Minibinder variants against a putative HTH-type transcriptional regulator

The target is a putative HTH-type transcriptional regulator from bacteria.

Target sequence: MKQNEIKLYEARANIIKALAHPSRLFIVDVLNKSEKTVGELTDMIGADTSTVSKHLSVLKNAGLVEDAKRGTSVIYSLKCPCILDFIGCVEDVIESNTKTQVEILSCCKTRRAK

Starting binder sequence: KEQRILEIIETAQLLISFWNRRIDVLIRITAALLRQAAGRERDAAIREHRRAIARLRAAVASAQELLGEGLEQLRDEEEYQRRRRGGGGAAANN

All structures here are computed, as are the outcomes judged from their interfaces; nothing is measured.

The starting binder serves as the template for p.Ile5Met/p.Glu69Val. Binder Ile5, in helix 1, only grazes target Leu105, and binder Glu69, in helix 2, just reaches target Val102. The mutant scores far below the template. It cannot be placed reliably on the target, and such faint original contacts do not explain the size of the drop.

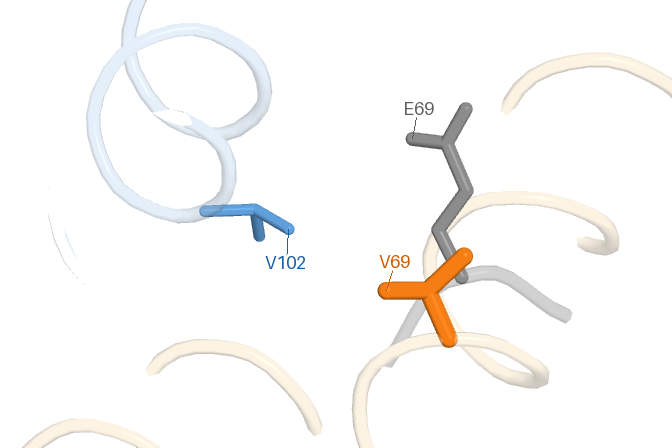
The p.Glu69Val site beside target Val102, with the old side chain in gray, the new one in orange and the target in blue. Only one of the repeated predictions is pictured each time, with dashes for its possible hydrogen bonds; the discussion ignores those that don't recur across predictions.

In p.Leu66Phe/p.Gln73Asp, both mutations fall in helix 2, where Leu66 rests on target Thr98 and Lys99 and binder Gln73 hydrogen-bonds to target Ser106. This pair scores far below the template, with no trustworthy model of the complex. The phenyl ring may be too bulky, or the short, charged aspartate may suit its surroundings poorly.

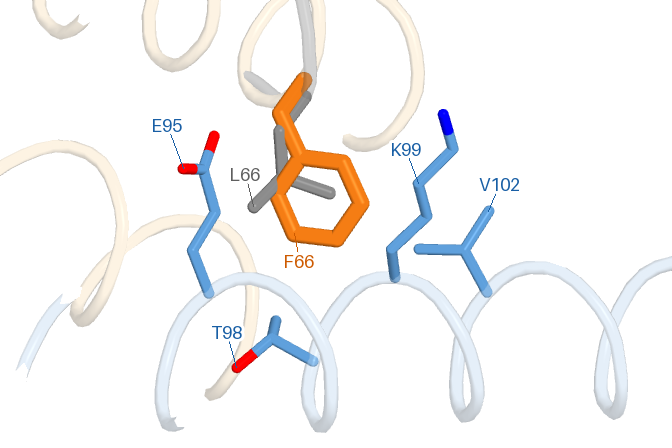
The p.Leu66Phe mutation overlaid on the template's pose, with target Glu95, Thr98, Lys99 and Val102.

Next is p.Arg22Val/p.Tyr80Lys. Arg22, in helix 1, forms salt bridges with target Asp29 and Glu91 and lies against target Leu84. Binder Tyr80, in helix 2, leans on target Arg112 and hydrogen-bonds to it. The result is a score far below the template's and an uncertain binding mode. Valine cannot bridge two carboxylates, a likely cost, though the lysine could also repel target Arg112.

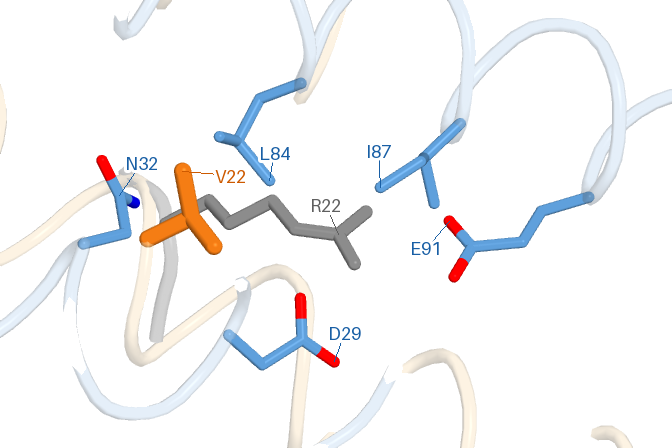
Target Asp29, Leu84 and Glu91 around p.Arg22Val, superimposed on the template's pose.

The single mutation p.Ala52Lys alters a helix 2 residue that has no consistent contact with the target. It scores far below the template. The prediction does not settle on a dependable arrangement, so the contacts offer no explanation.

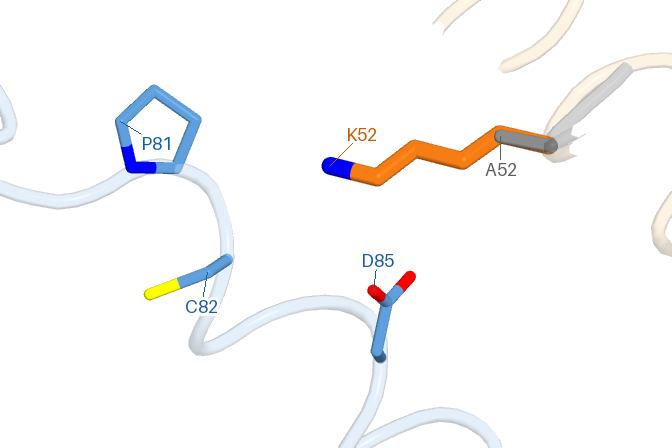
The p.Ala52Lys mutation set in the template's pose, near target Pro81, Cys82 and Asp85.

Two aromatic rings enter with p.Arg21Trp/p.Gln73Tyr. They replace a helix 1 arginine close to the likewise positive target Lys33 and the glutamine that hydrogen-bonds to target Ser106. The score falls far below the template's, and the binder's placement is unresolved. Any relief of charge repulsion seems to be outweighed, perhaps by the difficulty of fitting one or both rings.

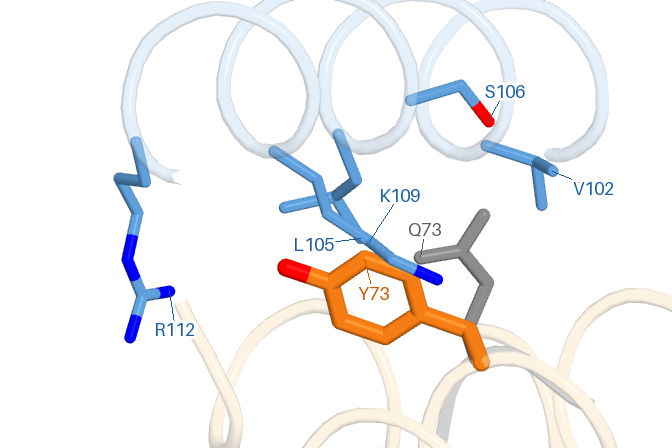
An overlay of p.Gln73Tyr on the template's pose, with target Val102, Leu105, Ser106 and Lys109.

The mutant p.Arg22Tyr/p.Glu77Asp changes two salt-bridging residues: Arg22 pairs with target Asp29 and Glu91, and binder Glu77, in helix 2, with target Arg112. It scores far below the template and yields no reliable complex. Tyrosine lacks the positive charge and aspartate has less reach than glutamate, so ion pairs could be lost at either site.

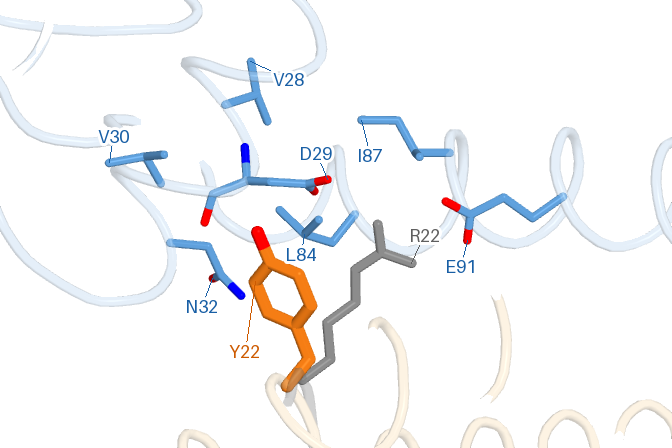
The p.Arg22Tyr mutation placed in the template's pose, among target Asp29, Leu84, Ile87 and Glu91.

With p.Val25Leu, a helix 1 side chain nestled against target Asn32 and Lys33 grows by one carbon. This mutant scores below the template. Its contacts cannot be assigned with confidence, but since both residues are hydrophobic, size or shape is the likely problem: the site may prefer a compact, beta-branched side chain.

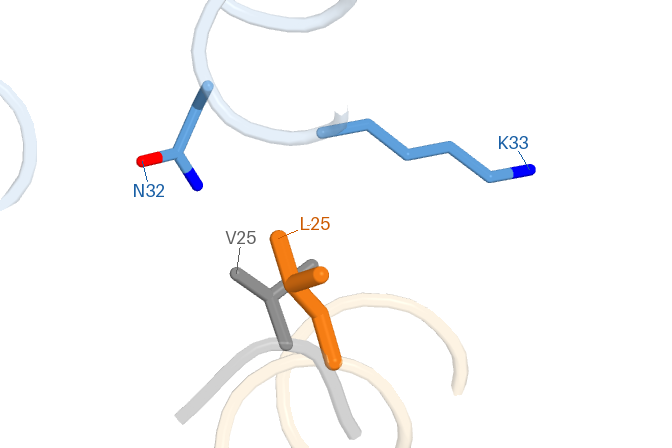
Target Asn32 and Lys33 next to p.Val25Leu.

In p.Ser62Ala/p.Asp76His, both on helix 2, the original serine hydrogen-bonds to target Glu95, while the aspartate lies against target Lys109 and forms a salt bridge with it. The pair scores below the template, without a well-defined pose. Alanine has no hydroxyl and histidine no negative charge, and either loss could account for the decline.

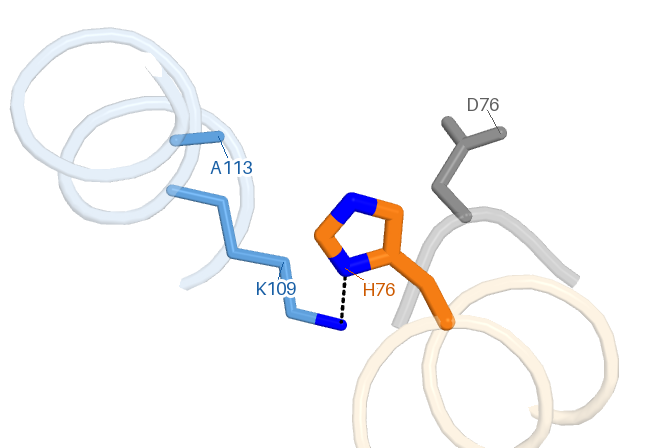
The p.Asp76His site with target Lys109 and Ala113.

The mutant p.Lys1Gln/p.Val25Arg alters the N-terminal loop and helix 1. Binder Lys1 touches target Leu105 and sits near the like charge of target Arg112, while binder Val25 meets target Asn32 and Lys33. It scores far below the template, and its position on the target is unclear. A long, positive arginine beside target Lys33 is a plausible cause, consistent with the leucine result, although the glutamine's effect is not separated.

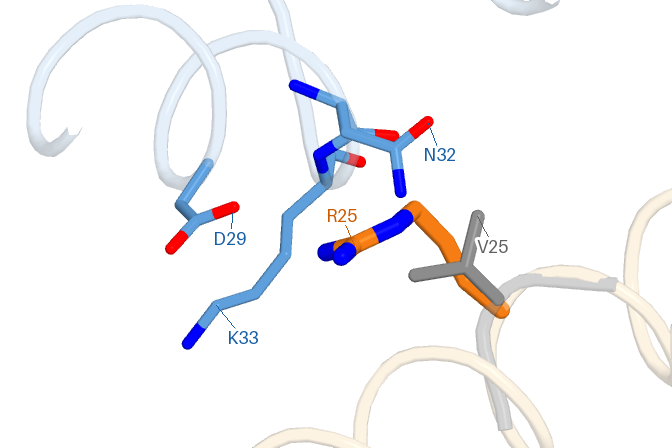
Target Asp29, Asn32 and Lys33 around p.Val25Arg, overlaid on the template's pose.

Neighboring turns of helix 1 change in p.Leu15Lys/p.Trp19His. Leu15 lies across target Glu91 and Glu95, and binder Trp19 both contacts and hydrogen-bonds to target Glu91. The score is far below the template's, with no dependable geometry to inspect. Although lysine complements these glutamates in charge, leucine may cover their aliphatic stems better; the smaller ring at position 19 could also lose packing.

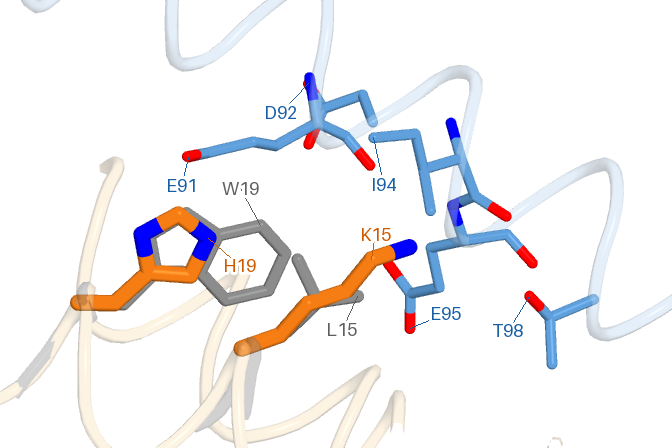
The p.Leu15Lys/p.Trp19His pair superimposed on the template's pose, with target Glu91, Asp92 and Glu95.

The mutation p.Gln73Leu replaces the helix 2 glutamine that hydrogen-bonds to target Ser106. It scores far above the template and takes its place. Leu73 packs against target Val102 and Leu105, suggesting that covering this nonpolar patch is worth more than the hydrogen bond. The earlier aspartate and tyrosine may have been too polar and too large, respectively, though each came with a second mutation. Elsewhere, binder Thr11 loses contact with target Thr98, binder Tyr80 loses its hydrogen bond to target Arg112, and binder Arg84 no longer sits near that same positive residue.

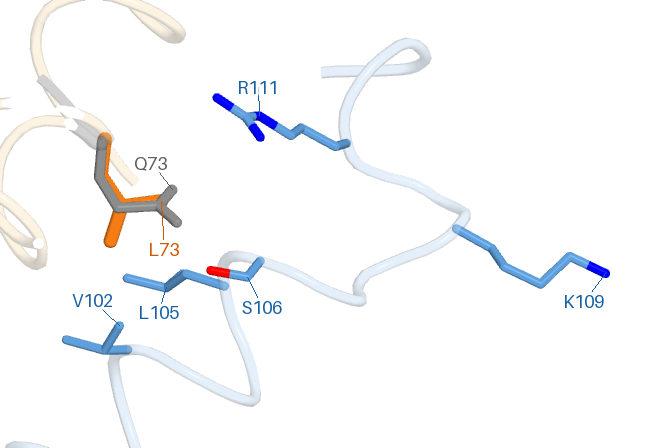
The p.Gln73Leu site with target Val102, Leu105, Ser106 and Lys109.

On the Leu73 template, p.Ile29Arg/p.Ala52Lys puts a positive charge on each helix, at positions with no persistent target contact. The mutant scores above the template, and both mutations are carried forward. Arg29 hydrogen-bonds to the side chain and backbone of target Asn32 and touches target Pro81, while binder Lys52 forms a salt bridge with target Asp85. These added contacts probably explain the gain. However, p.Ala52Lys alone scores far below the starting binder, so its effect appears to depend on Arg29, Leu73 or both, and neither new mutation can take sole credit.

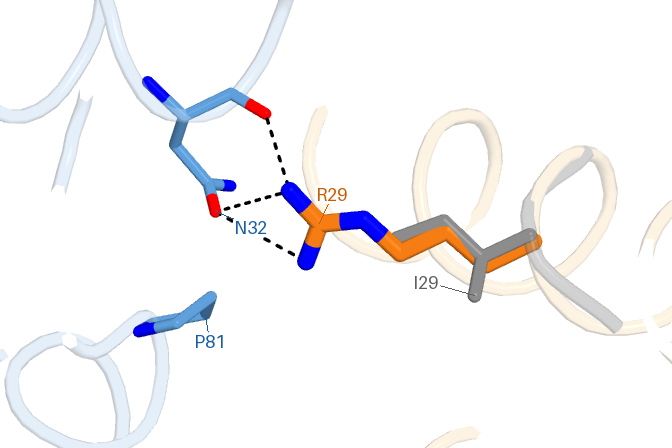
Target Asn32 and Pro81 beside p.Ile29Arg.

In p.Val25Thr, a hydroxyl replaces one methyl group of the valine that rests on target Asn32 and Lys33. The mutant scores about level with the template, which keeps Val25. Threonine only brushes those two residues. Given the leucine and arginine results, a small, branched shape seems to matter more here than a purely hydrophobic surface.

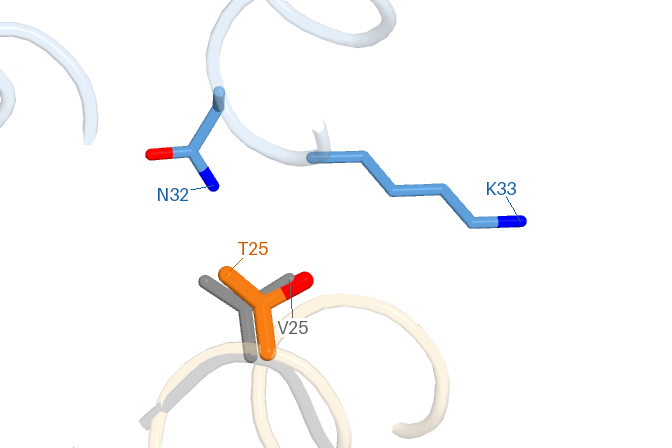
The p.Val25Thr site with target Asn32 and Lys33.

The pair p.Ile8Trp/p.Lys52Arg enlarges two side chains. Ile8, in helix 1, sits among target Thr98, Gln101 and Val102, and binder Lys52 pairs with target Asp85. This mutant scores far below the template and has no credible docked arrangement. Since arginine preserves the charge, crowding by tryptophan is the more obvious suspect, but neither mutation is tested alone.

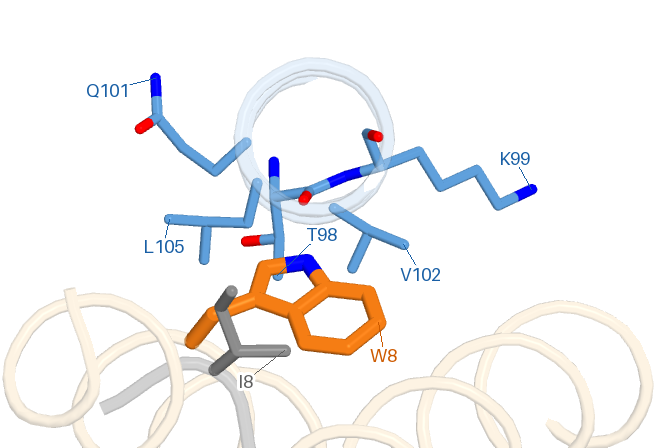
An overlay of p.Ile8Trp on the template's pose, with target Thr98, Gln101, Val102 and Leu105.

In p.Lys1Met/p.Trp19Arg, the outgoing lysine touches target Leu105 near target Arg112. The tryptophan hydrogen-bonds to target Glu91 and, in this template, lies against both that residue and target Glu95. Scoring above the template, the mutant succeeds it. Met1 keeps the contact with target Leu105 without a positive side chain near target Arg112, and binder Arg19 makes salt bridges with target Asp92 and Glu95. Better charge matching at either site could explain the gain. The earlier glutamine and histidine at these positions came with other mutations, so they do not settle which matters more.

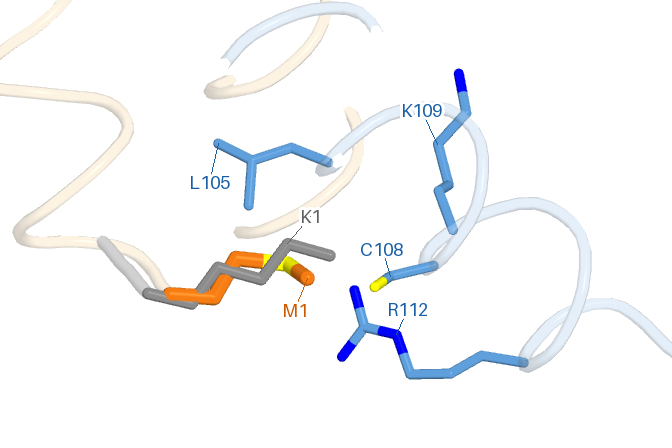
Target Leu105, Cys108, Lys109 and Arg112 around p.Lys1Met.

The mutation p.Leu66Ile moves the branch point of a helix 2 side chain lying on target Thr98 and Lys99. The score is essentially unchanged, and the template retains leucine. Ile66 contacts target Glu95 instead, and binder Ser62 loses a hydrogen bond that it makes to target Lys99 in the template. The new packing may roughly offset what is lost.

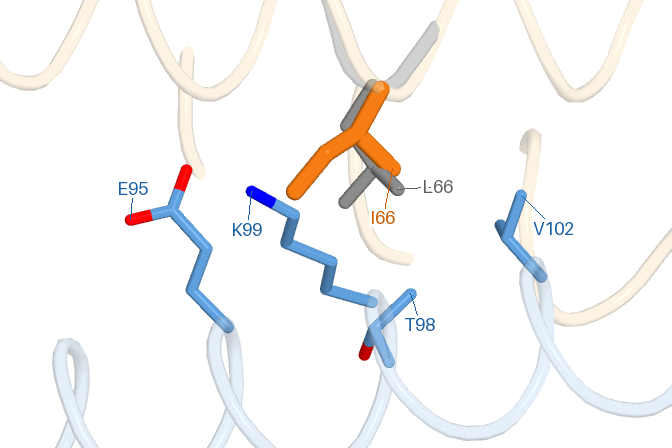
The p.Leu66Ile site with target Glu95, Thr98, Lys99 and Val102.

The mutant p.Arg4Gln/p.Gly39Ser combines a helix 1 change with one in a loop. In the template, Arg4 hydrogen-bonds to target Gln101 and leans on target Leu105, whereas binder Gly39 has no lasting target contact. It scores on a par with the template and is not kept. Gln4 preserves the packing without the hydrogen bond, suggesting that the bond adds little, and Ser39 gains no regular partner on the target.

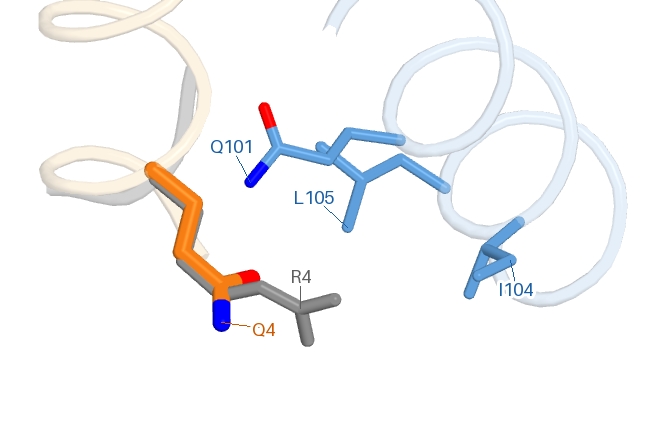
Target Gln101, Ile104 and Leu105 near p.Arg4Gln.

With p.Arg4Glu, the charge is reversed on the same residue, which contacts target Gln101 and Leu105. The mutant scores about the same as the template, so arginine stays. Glu4 still rests on target Leu105, while binder Glu69 loses its packing against target Val102. Arginine, glutamine and glutamate all have an aliphatic stem, which probably matters more here than the group at its tip.

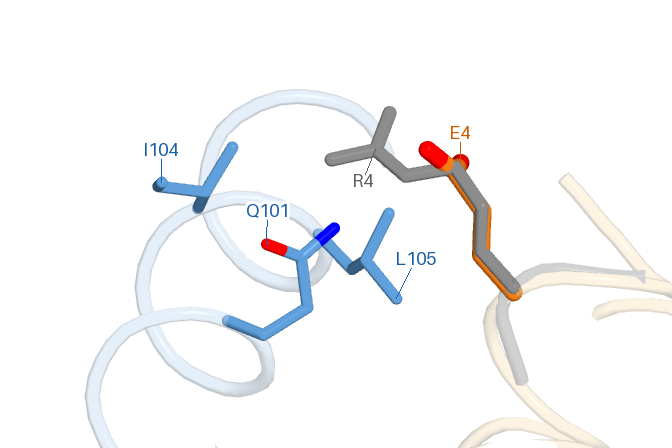
The p.Arg4Glu site with target Gln101, Ile104 and Leu105.

The best design overall is p.Lys1Met/p.Trp19Arg/p.Ile29Arg/p.Ala52Lys/p.Gln73Leu. It scores far above the starting binder, and its interface is predicted with confidence.

Final binder sequence: MEQRILEIIETAQLLISFRNRRIDVLIRRTAALLRQAAGRERDAAIREHRRKIARLRAAVASAQELLGEGLELLRDEEEYQRRRRGGGGAAANN

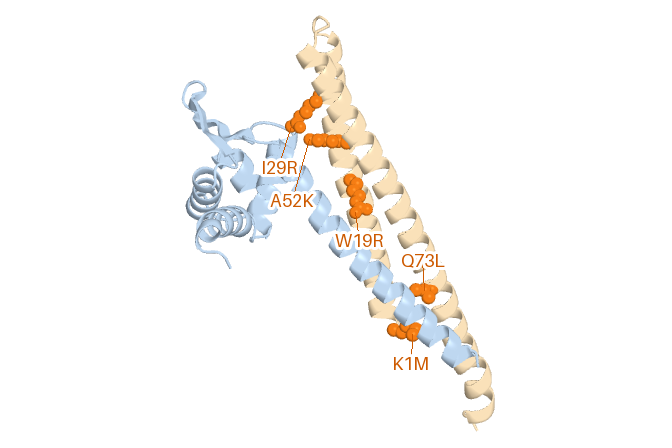
The whole final complex, with the target in pale blue, the binder in pale orange and the side chains that differ from the start as orange spheres.

Against this target, the predictions favor medium-sized aliphatic side chains along the target helix bearing Thr98, Val102 and Leu105. Binder Leu73, which rests on target Val102 in the final model, is the only gain traced to a single mutation. Binder Met1, Ile8 and Leu66 cover the same stretch, and isoleucine serves about equally at position 66.

Opposite the target's acidic residues, the predictions favor well-placed positive charges: binder Arg22 for target Asp29 and Glu91, binder Arg19 for target Asp92 and Glu95, and binder Lys52 for target Asp85. That lysine is supported only alongside binder Leu73 and Arg29, the latter hydrogen-bonding to target Asn32. The favored design also retains Leu15 over target Glu91 and Glu95, a hydroxyl at binder position 62, and acidic side chains at binder positions 76 and 77 facing target Lys109 and Arg112. Binder position 25 does best with compact valine or threonine, while position 4 tolerates either charge or none.

The predictions argue against enlarging binder position 25. Less firmly, because the evidence comes from paired mutations, they also disfavor replacing binder Arg22 or Leu15, putting aspartate at position 73, or introducing aromatic rings at positions 8, 66 and 73.